Nanobody replacements against 7-methyl-GTP pyrophosphatase

The nanobody covers a mixed surface of helices, strands and loops on 7-methyl-GTP pyrophosphatase from Photobacterium profundum, where charged side chains, nonpolar patches and exposed backbone lie close together. All structures and binding outcomes here are computed predictions, and none has been checked by experiment.

Target sequence: MTQPLLLASTSPFRKVLLDKFQYPFETANPNTDESSFSGESAEALVQRLAEQKAKACGNNYPEHLIIGSDQVCVINGKIIGKPHTVENACLQLKAASGQIVTFYTGLCLYNAKTGQSDVICEPFHVHFRQLTEQEIERYIEREMPLYCAGSFMCEGLGIALFNKLEGRDPNTLIGLPLIALREMLEKQGISIL

Starting binder sequence: EVQLVESGGGLVKPGGSLRLSCAASGFTFGFDQWAWFRQAPGKEREFVSAIFTDGGTHYARSVKGRFTISRDNAKNSLYLQMNSLRAEDTAVYYCAARWFLDDSSGQFGSYYWGQGTLVTVSS

The two are predicted to dock like this:
């Protein structure tokens, strides 16, 4: 008898991603604090938050396998948030120019019935080409990426900013590592195929 | 399917005003970002104004002080009040909207686009 599946997220994009498995699931809002701890690495942060989100739903869904996920953007070793202003967006893209911008995505599959957690961090590397100030200004004017960490979107016009995209799973960059999740589900007795 | 439908375009004399509306349907949650873009004949599409969930607004330099963006969350509608119109404001105006993952970097979330409404400013 297989356990029901819950996505601990109300994000429409994570729901769309998980829908790719064509396997039934419920969704719930984890209502968790996303604050970092002093000295916490990006990898530790996303793993901890992914697990926190999954476990936060455990009391209300005690028979479920619960998926939690979290993602941060890192430029030059610093966790980078959303710029909110055109000025900050310019600064973020100047810092990204010629660099590798890494997105770390944490993924947790929590078995609320047994108390087992399986947690990973999966990176995705965005290799920026050298950008001129004019290219940066033009991109921002056309995309207005003020709620995008790092001041760019990999989808759409942002493709003109990169030398390459490097990672195991393009769904990881969007926000949910599906290849890894399939492996975790198999360990818990759920075969997607 | 998400649909955005603009209205309120038309012909207006320089110095006049228009109010554009955009009604959204086909979804069960609100957008994180709404925007107006415009495209004049022979030119690339350009940003006009945006409004975010937190109420923050941004305006292109060419329209700041003359245009006001607003939204009505209960009606799933976006508005653009355009005052002191000039010939250079002539364009097809597009409503755009998107949302981001609630705990993600915002790397994906292409705009949904309306079909556009024509604004002509001519003496």
């Amino acid at each position: 008898m297989t356990q029901p599946l819950l996505l601990a997220s109300t994000s429409p994009f994570r729901k769309v991603l998980l829908d790719k498995f064509q396997y039934p699931f419920e969704t719930a809002n984890p209502n968790t604090d996303e604050s970092s701890f002093s000295g916490e690495s990006a990898e530790a942060l996303v793993q901890r938050l992914a697990e926190q989100k999954a476990k936060a739903c455990g009391n209300n869904y005690p028979e479920h396998l619960i998926i939690g996920s979290d993602q941060v953007c890192v430029i030059n070793g610093k966790i980078i948030g959303k710029p909110h202003t055109v000025e900050n967006a310019c600064l973020q893209l100047k810092a990204a120019s010629g660099q590798i911008v890494t997105f770390y995505t944490g993924l947790c599959l929590y078995n609320a019935k047994t108390g087992q957690s399986d947690v990973i961090c999966e990176p995705f590397h965005v290799h920026f080409r050298q950008l001129t100030e004019q290219e940066i200004e033009r991109y921002i004017e056309r995309e207005m990426p003020l709620y995008c960490a790092g001041s760019f979107m990999c989808e759409g016009l942002g493709i003109a900013l990169f030398n390459k995209l490097e990672g195991r799973d393009p769904n990881t960059l969007i926000g949910l590592p599906l290849i890894a999740l399939r492996e975790m589900l198999e360990k818990q007795g759920i075969s997607i195929l | 399917e998400v649909q955005l439908v603009e209205s309120g375009g038309g012909l207006v004399k320089p110095g006049g005003s228009l109010r554009l509306s955009c009604a959204a349907s086909g979804f069960t949650f609100g957008f994180d970002q709404w925007a107006w873009f415009r495209q004049a004949p022979g030119k690339e599409r350009e940003f006009v104004s945006a409004i975010f969930t937190d109420g923050g607004t941004h305006y292109a330099r060419s329209v700041k002080g003359r245009f006001t963006i607003s939204r009505d969350n209960a009606k799933n509608s976006l508005y653009l009040q355009m005052n002191s119109l000039r010939a250079e404001d002539t364009a097809v105006y597009y409503c755009a909207a998107r949302w981001f993952l609630d705990d993600s970097s915002g790397q994906f979330g292409s705009y949904y686009w309306g079909q556009g409404t024509l604004v002509t400013v001519s003496s």

Numbering is sequential along each chain and follows no antibody scheme. Every replacement is in the binder, and each mutant is built on and compared with the baseline, the best design so far.

1. Q: With H58E and F108S, is binding to the target tightened or loosened? A: Greatly tightened, by the look of the prediction. In CDR2, E58 keeps the histidine's contact with target L146 and adds M144. In CDR3, F108 lies against target C154, E155, L173 and I174, whereas S108 touches target C148 and hydrogen-bonds to the Y147 backbone. Binder D102 also gains a salt bridge to target R14, so the smaller side chain may let CDR3 settle better, though either replacement could contribute. Both enter the baseline.

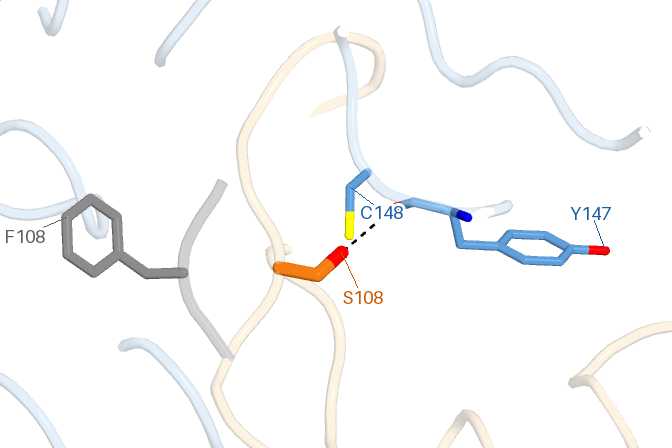
F108S beside target Y147 and C148, with the old binder laid onto the new pose, the old side chain gray, the new one orange and target residues blue. Throughout, dashed lines are the polar contacts of just the one model drawn; the text follows the consensus of the predictions, so the two can differ.

2. Q: What's the likely effect of S105A with Q107Y? A: A predicted loss in binding. In CDR3, A105 keeps the serine's contacts with target V72 and the C73 backbone. Y107 adds contact with target M153, L173 and I174 but gives up a hydrogen bond to the F152 backbone. These contacts do not clearly explain the loss, and the baseline stays.

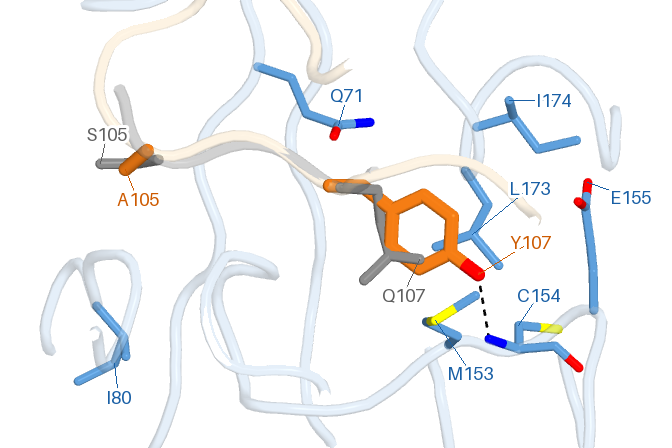
Q107Y and S105A with target Q71, I80, M153, C154, L173 and I174.

3. Q: Should the mutant with L101D and Q107Y bind worse than the baseline? A: No, it is predicted to bind slightly better. In CDR3, L101 rests on target F13, R14 and G175, while D101 only grazes target S11. Y107 trades the glutamine's backbone hydrogen bonds for a hydrogen bond to target E155 and contact with L173 and I174, nonpolar partners suited to its ring. Both replacements are carried forward.

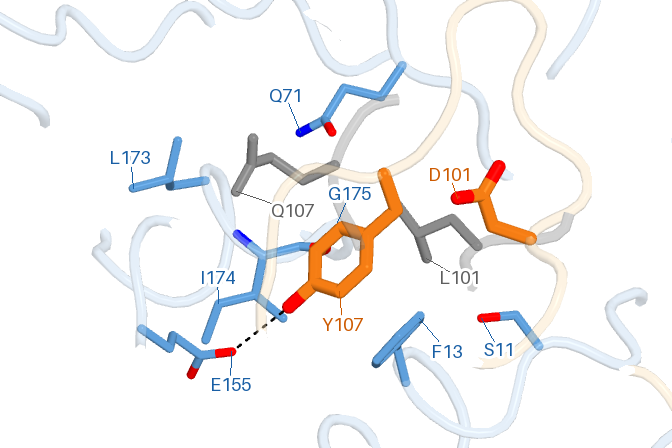
Q107Y and L101D with target S11, F13, E155, L173 and I174.

4. Q: Can S108V be regarded as beneficial for engaging the target? A: No, it is predicted to be detrimental. S108 now only brushes target C148, while valine presses against Y147, C148 and M153. The binder shifts, and its W99 leaves target P12, F13 and V16, suggesting that bulk here costs packing elsewhere. S108 stays.

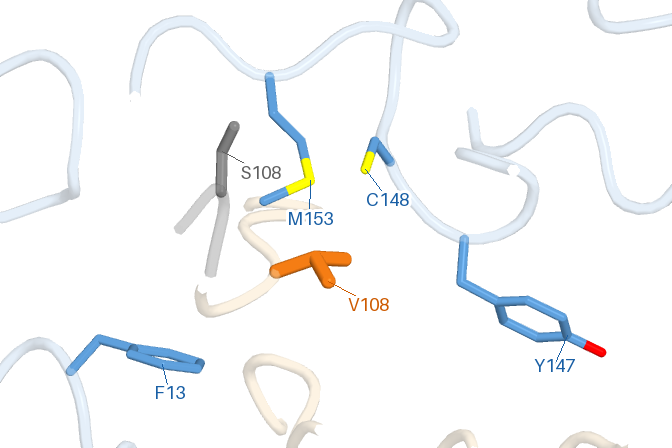
S108V with target F13, Y147, C148 and M153, the old binder laid onto the new pose.

5. Q: Is S108F harmful or helpful to the complex? A: Very harmful, as modelled. The restored phenylalanine reaches target C154, L173 and I174, but the binder again moves and its W99 loses the same partners. Together with the valine result, this points to a need for a small side chain at 108. The baseline keeps serine.

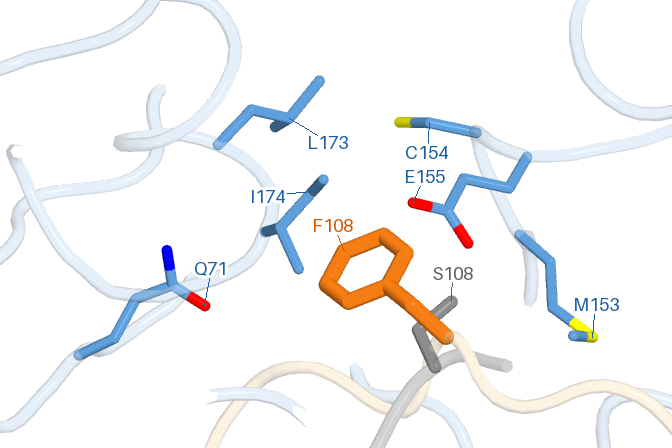
S108F with target C154, L173 and I174, the old binder laid onto the new pose.

6. Q: With G56N and S105A, is binding tightened or loosened? A: Loosened, according to the prediction. In CDR2, N56 adds a hydrogen bond to the target H84 backbone where glycine has no lasting contact. A105, lacking a hydroxyl, loses the bond to the target I80 backbone and pairs its own backbone with target Q71 and A149. The binder shifts, with W99 leaving target P12 and V16. Neither replacement can be blamed alone, and neither is kept.

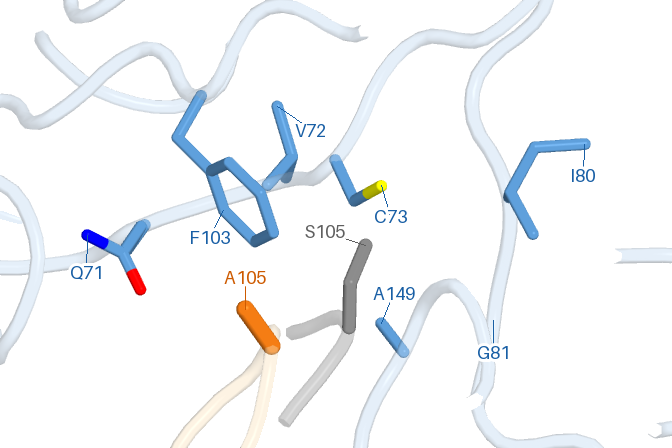
S105A with target Q71, V72, I80, F103 and A149.

7. Q: What's the likely effect of D103S? A: Probably a loss in predicted binding. In CDR3, D103 forms salt bridges with target R14 and K53, despite sitting near the acidic D70. Serine still hydrogen-bonds to target R14 but forms neither bridge, so the lost attraction may outweigh the relief from repulsion. D103 stays.

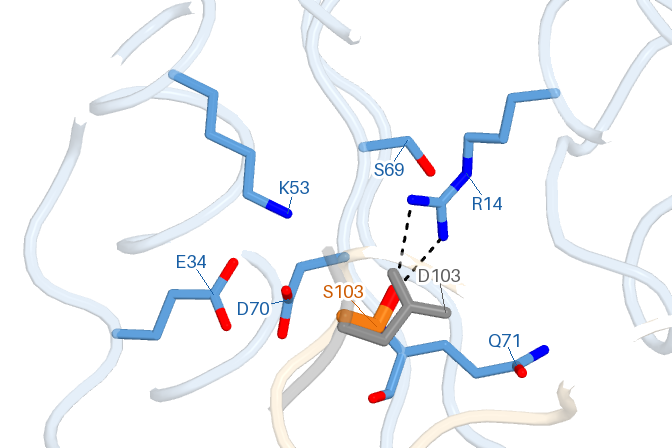
D103S with target R14, K53, D70 and Q71.

8. Q: Should the Y107Q mutant bind worse than the baseline? A: Yes, it is expected to bind far worse. Glutamine bonds to the backbone of target F152 and C154 but loses E155 and I174, and the binder moves. This reversal isolates position 107 and supports tyrosine there, at least alongside binder D101. Y107 stays.

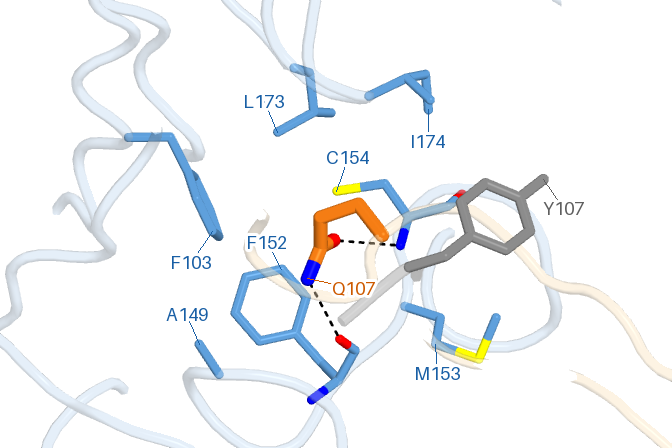
Y107Q with target F103, F152, C154, L173 and I174, the old binder laid onto the new pose.

9. Q: Can F52I with W99V be regarded as beneficial? A: No, the pair is computed to be detrimental. In CDR2, I52 keeps target Y147 but loses L146. In CDR3, V99 keeps target P12 and F13 but loses V16. Each smaller side chain seems to cover less nonpolar surface, although their separate costs are unknown. Both are dropped.

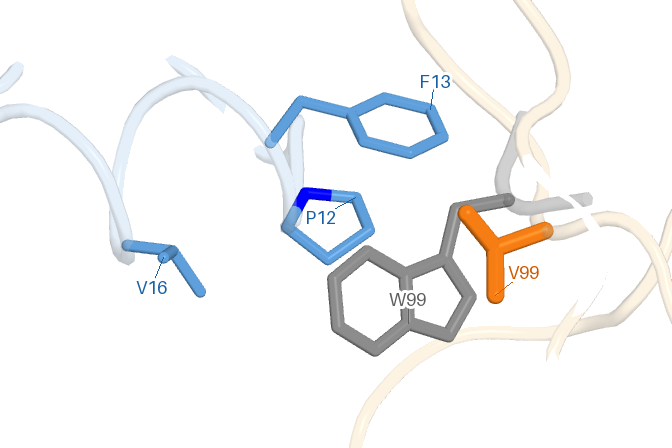
W99V with target P12, F13 and V16.

10. Q: Is S105M with Y112L harmful or helpful to the complex? A: Harmful, in the prediction. M105 spreads over target V72, I79 and G81 but loses the serine's bond to the I80 backbone. At the end of CDR3, L112 loses the tyrosine's faint contact with target V16, which binder W99 also leaves. Either replacement could be responsible, and the baseline stands.

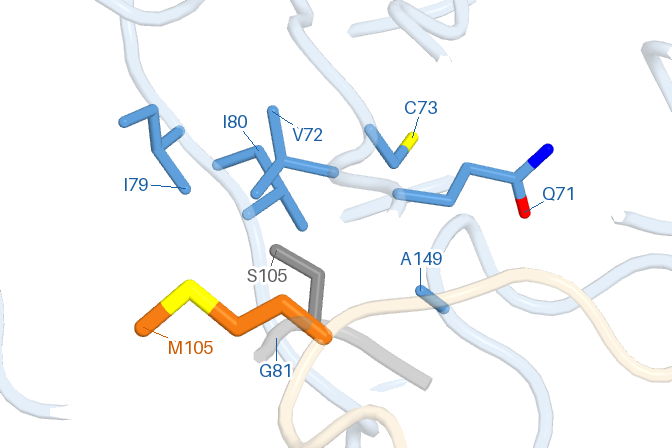
S105M with target V72, C73, I79, I80 and G81.

11. Q: With W99Y, is binding tightened or loosened? A: Greatly loosened, by the look of the model. Tyrosine still meets target P12 and F13 but, like valine, misses V16. Binder D102 also loses its bonds to target S9 and R14. The larger tryptophan ring system may both span this patch and steady CDR3, and it stays.

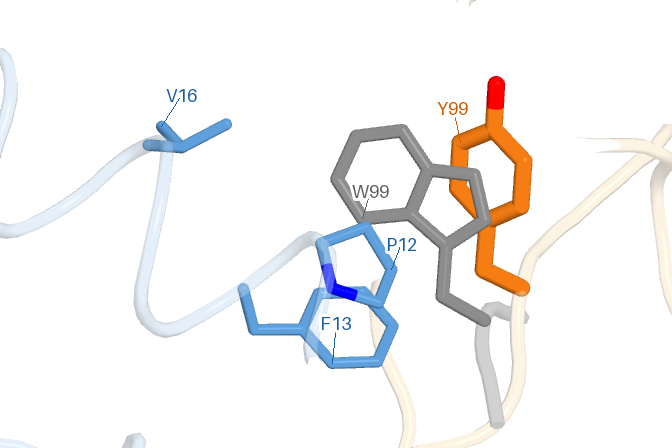
W99Y with target P12, F13 and V16.

12. Q: What's the likely effect of Y107N? A: A loss in binding is predicted. Asparagine exchanges target E155, L173 and I174 for F103 and the backbone of A149, F152 and C154, and the binder shifts. As with glutamine, bonds to the backbone appear not to make up for the ring and its hydroxyl. Y107 remains.

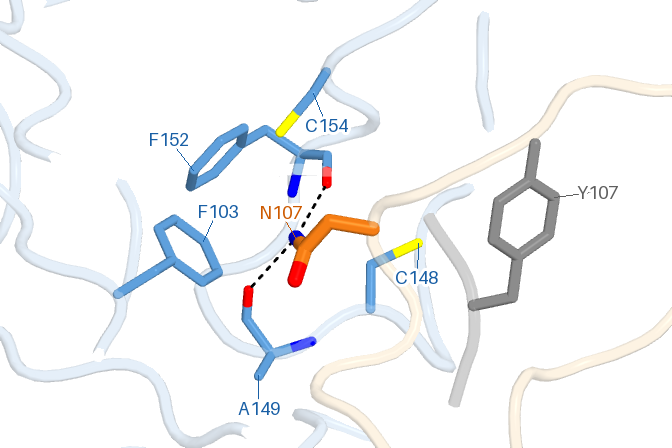
Y107N with target F103, A149, F152 and C154, the old binder laid onto the new pose.

13. Q: Should the mutant with D32F and G106H bind worse than the baseline? A: Yes, far worse, as computed. In CDR1, D32 forms a salt bridge with target K82 and touches Y147, while F32 finds no steady partner. In CDR3, H106 presses on target F103, A149 and L173, where glycine makes only light contacts, and the binder moves. Lost charge, added bulk or both may be at fault. Neither replacement is kept.

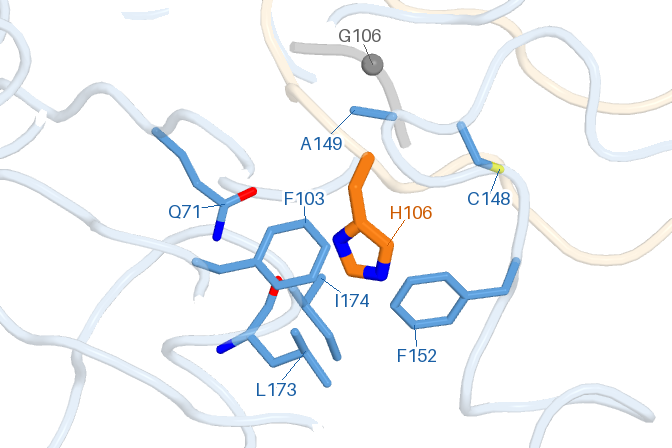
G106H with target F103, A149 and L173, the old binder laid onto the new pose.

14. Q: Can D32L with G109Y be regarded as beneficial? A: No, the pair is predicted to be strongly detrimental. L32 likewise loses target K82 and Y147. In CDR3, G109 skims target M153, C154 and E155, whereas Y109 lies against target F13 and I174 in a shifted pose. Again a charge and a glycine go together, so their effects cannot be separated. The baseline is unchanged.

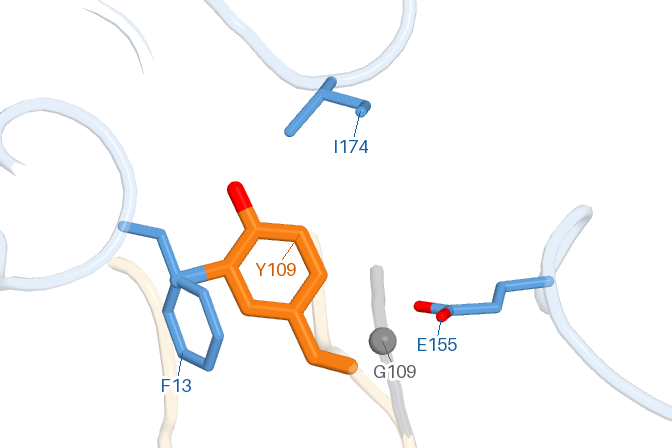
G109Y with target F13, E155 and I174, the old binder laid onto the new pose.

15. Q: Is F29S harmful or helpful to the complex? A: Helpful, as modelled. In CDR1, F29 has no lasting target contact, and S29 only grazes target T10 and P12. Binder S108 gains a backbone hydrogen bond with target C154. The local contacts explain little, so the benefit may be indirect. F29S joins the baseline.

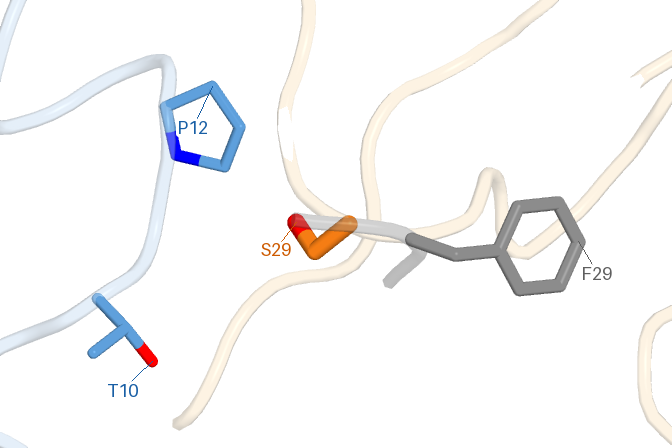
F29S with target T10 and P12.

16. Q: With D102E and S104G, is binding tightened or loosened? A: Greatly loosened, the prediction suggests. In CDR3, D102 hydrogen-bonds to target S9 and forms salt bridges with R14 and K53, while the longer E102 merely brushes target E34 and K82. G104 trades the serine's bonds to target D70 for a backbone bond to target E34, and the binder shifts. Charge alone may not be enough at 102, but a more flexible loop could also explain the result. Neither replacement is kept.

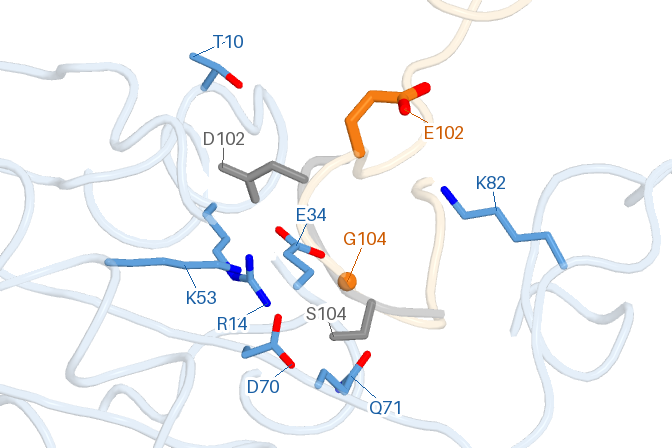
D102E and S104G with target R14, E34, K53, D70 and K82.

The best design carries F29S, H58E, L101D, Q107Y and F108S. It is predicted to bind far better than the start, with moderate confidence in its modelled interface.

Final sequence: EVQLVESGGGLVKPGGSLRLSCAASGFTSGFDQWAWFRQAPGKEREFVSAIFTDGGTEYARSVKGRFTISRDNAKNSLYLQMNSLRAEDTAVYYCAARWFDDDSSGYSGSYYWGQGTLVTVSS

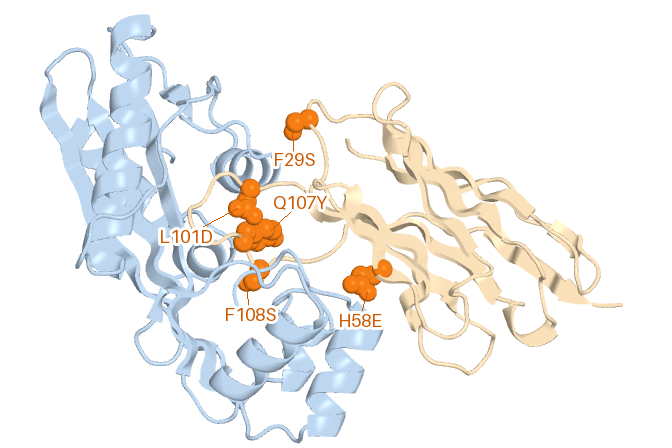
The final complex, with the target pale blue, the binder pale orange and side chains that differ from the start as orange spheres.

The predictions favor an interface carried mainly by CDR3. They prefer tryptophan at 99 across target P12, F13 and V16, and tyrosine at 107, with its ring on target F13 and I174 and a hydrogen bond to E155. Aspartates at 102 and 103 pair with target R14 and K53, though 102 is never changed alone and the result at 103 is less certain. Serines at 104 and 105 bond to the target strand from D70 to C73. Outside CDR3, binder D32 meets target K82, and binder F52 covers target L146 and Y147. Support for these last four positions comes only from paired replacements.

The predictions also favor serine at binder positions 29 and 108. They argue against bulk at 108 and smaller side chains at 99 or 107, and more tentatively against removing those acidic charges or enlarging the glycines at 106 and 109. Extra local contacts tend not to pay when the binder shifts and W99 or D102 loses its partners.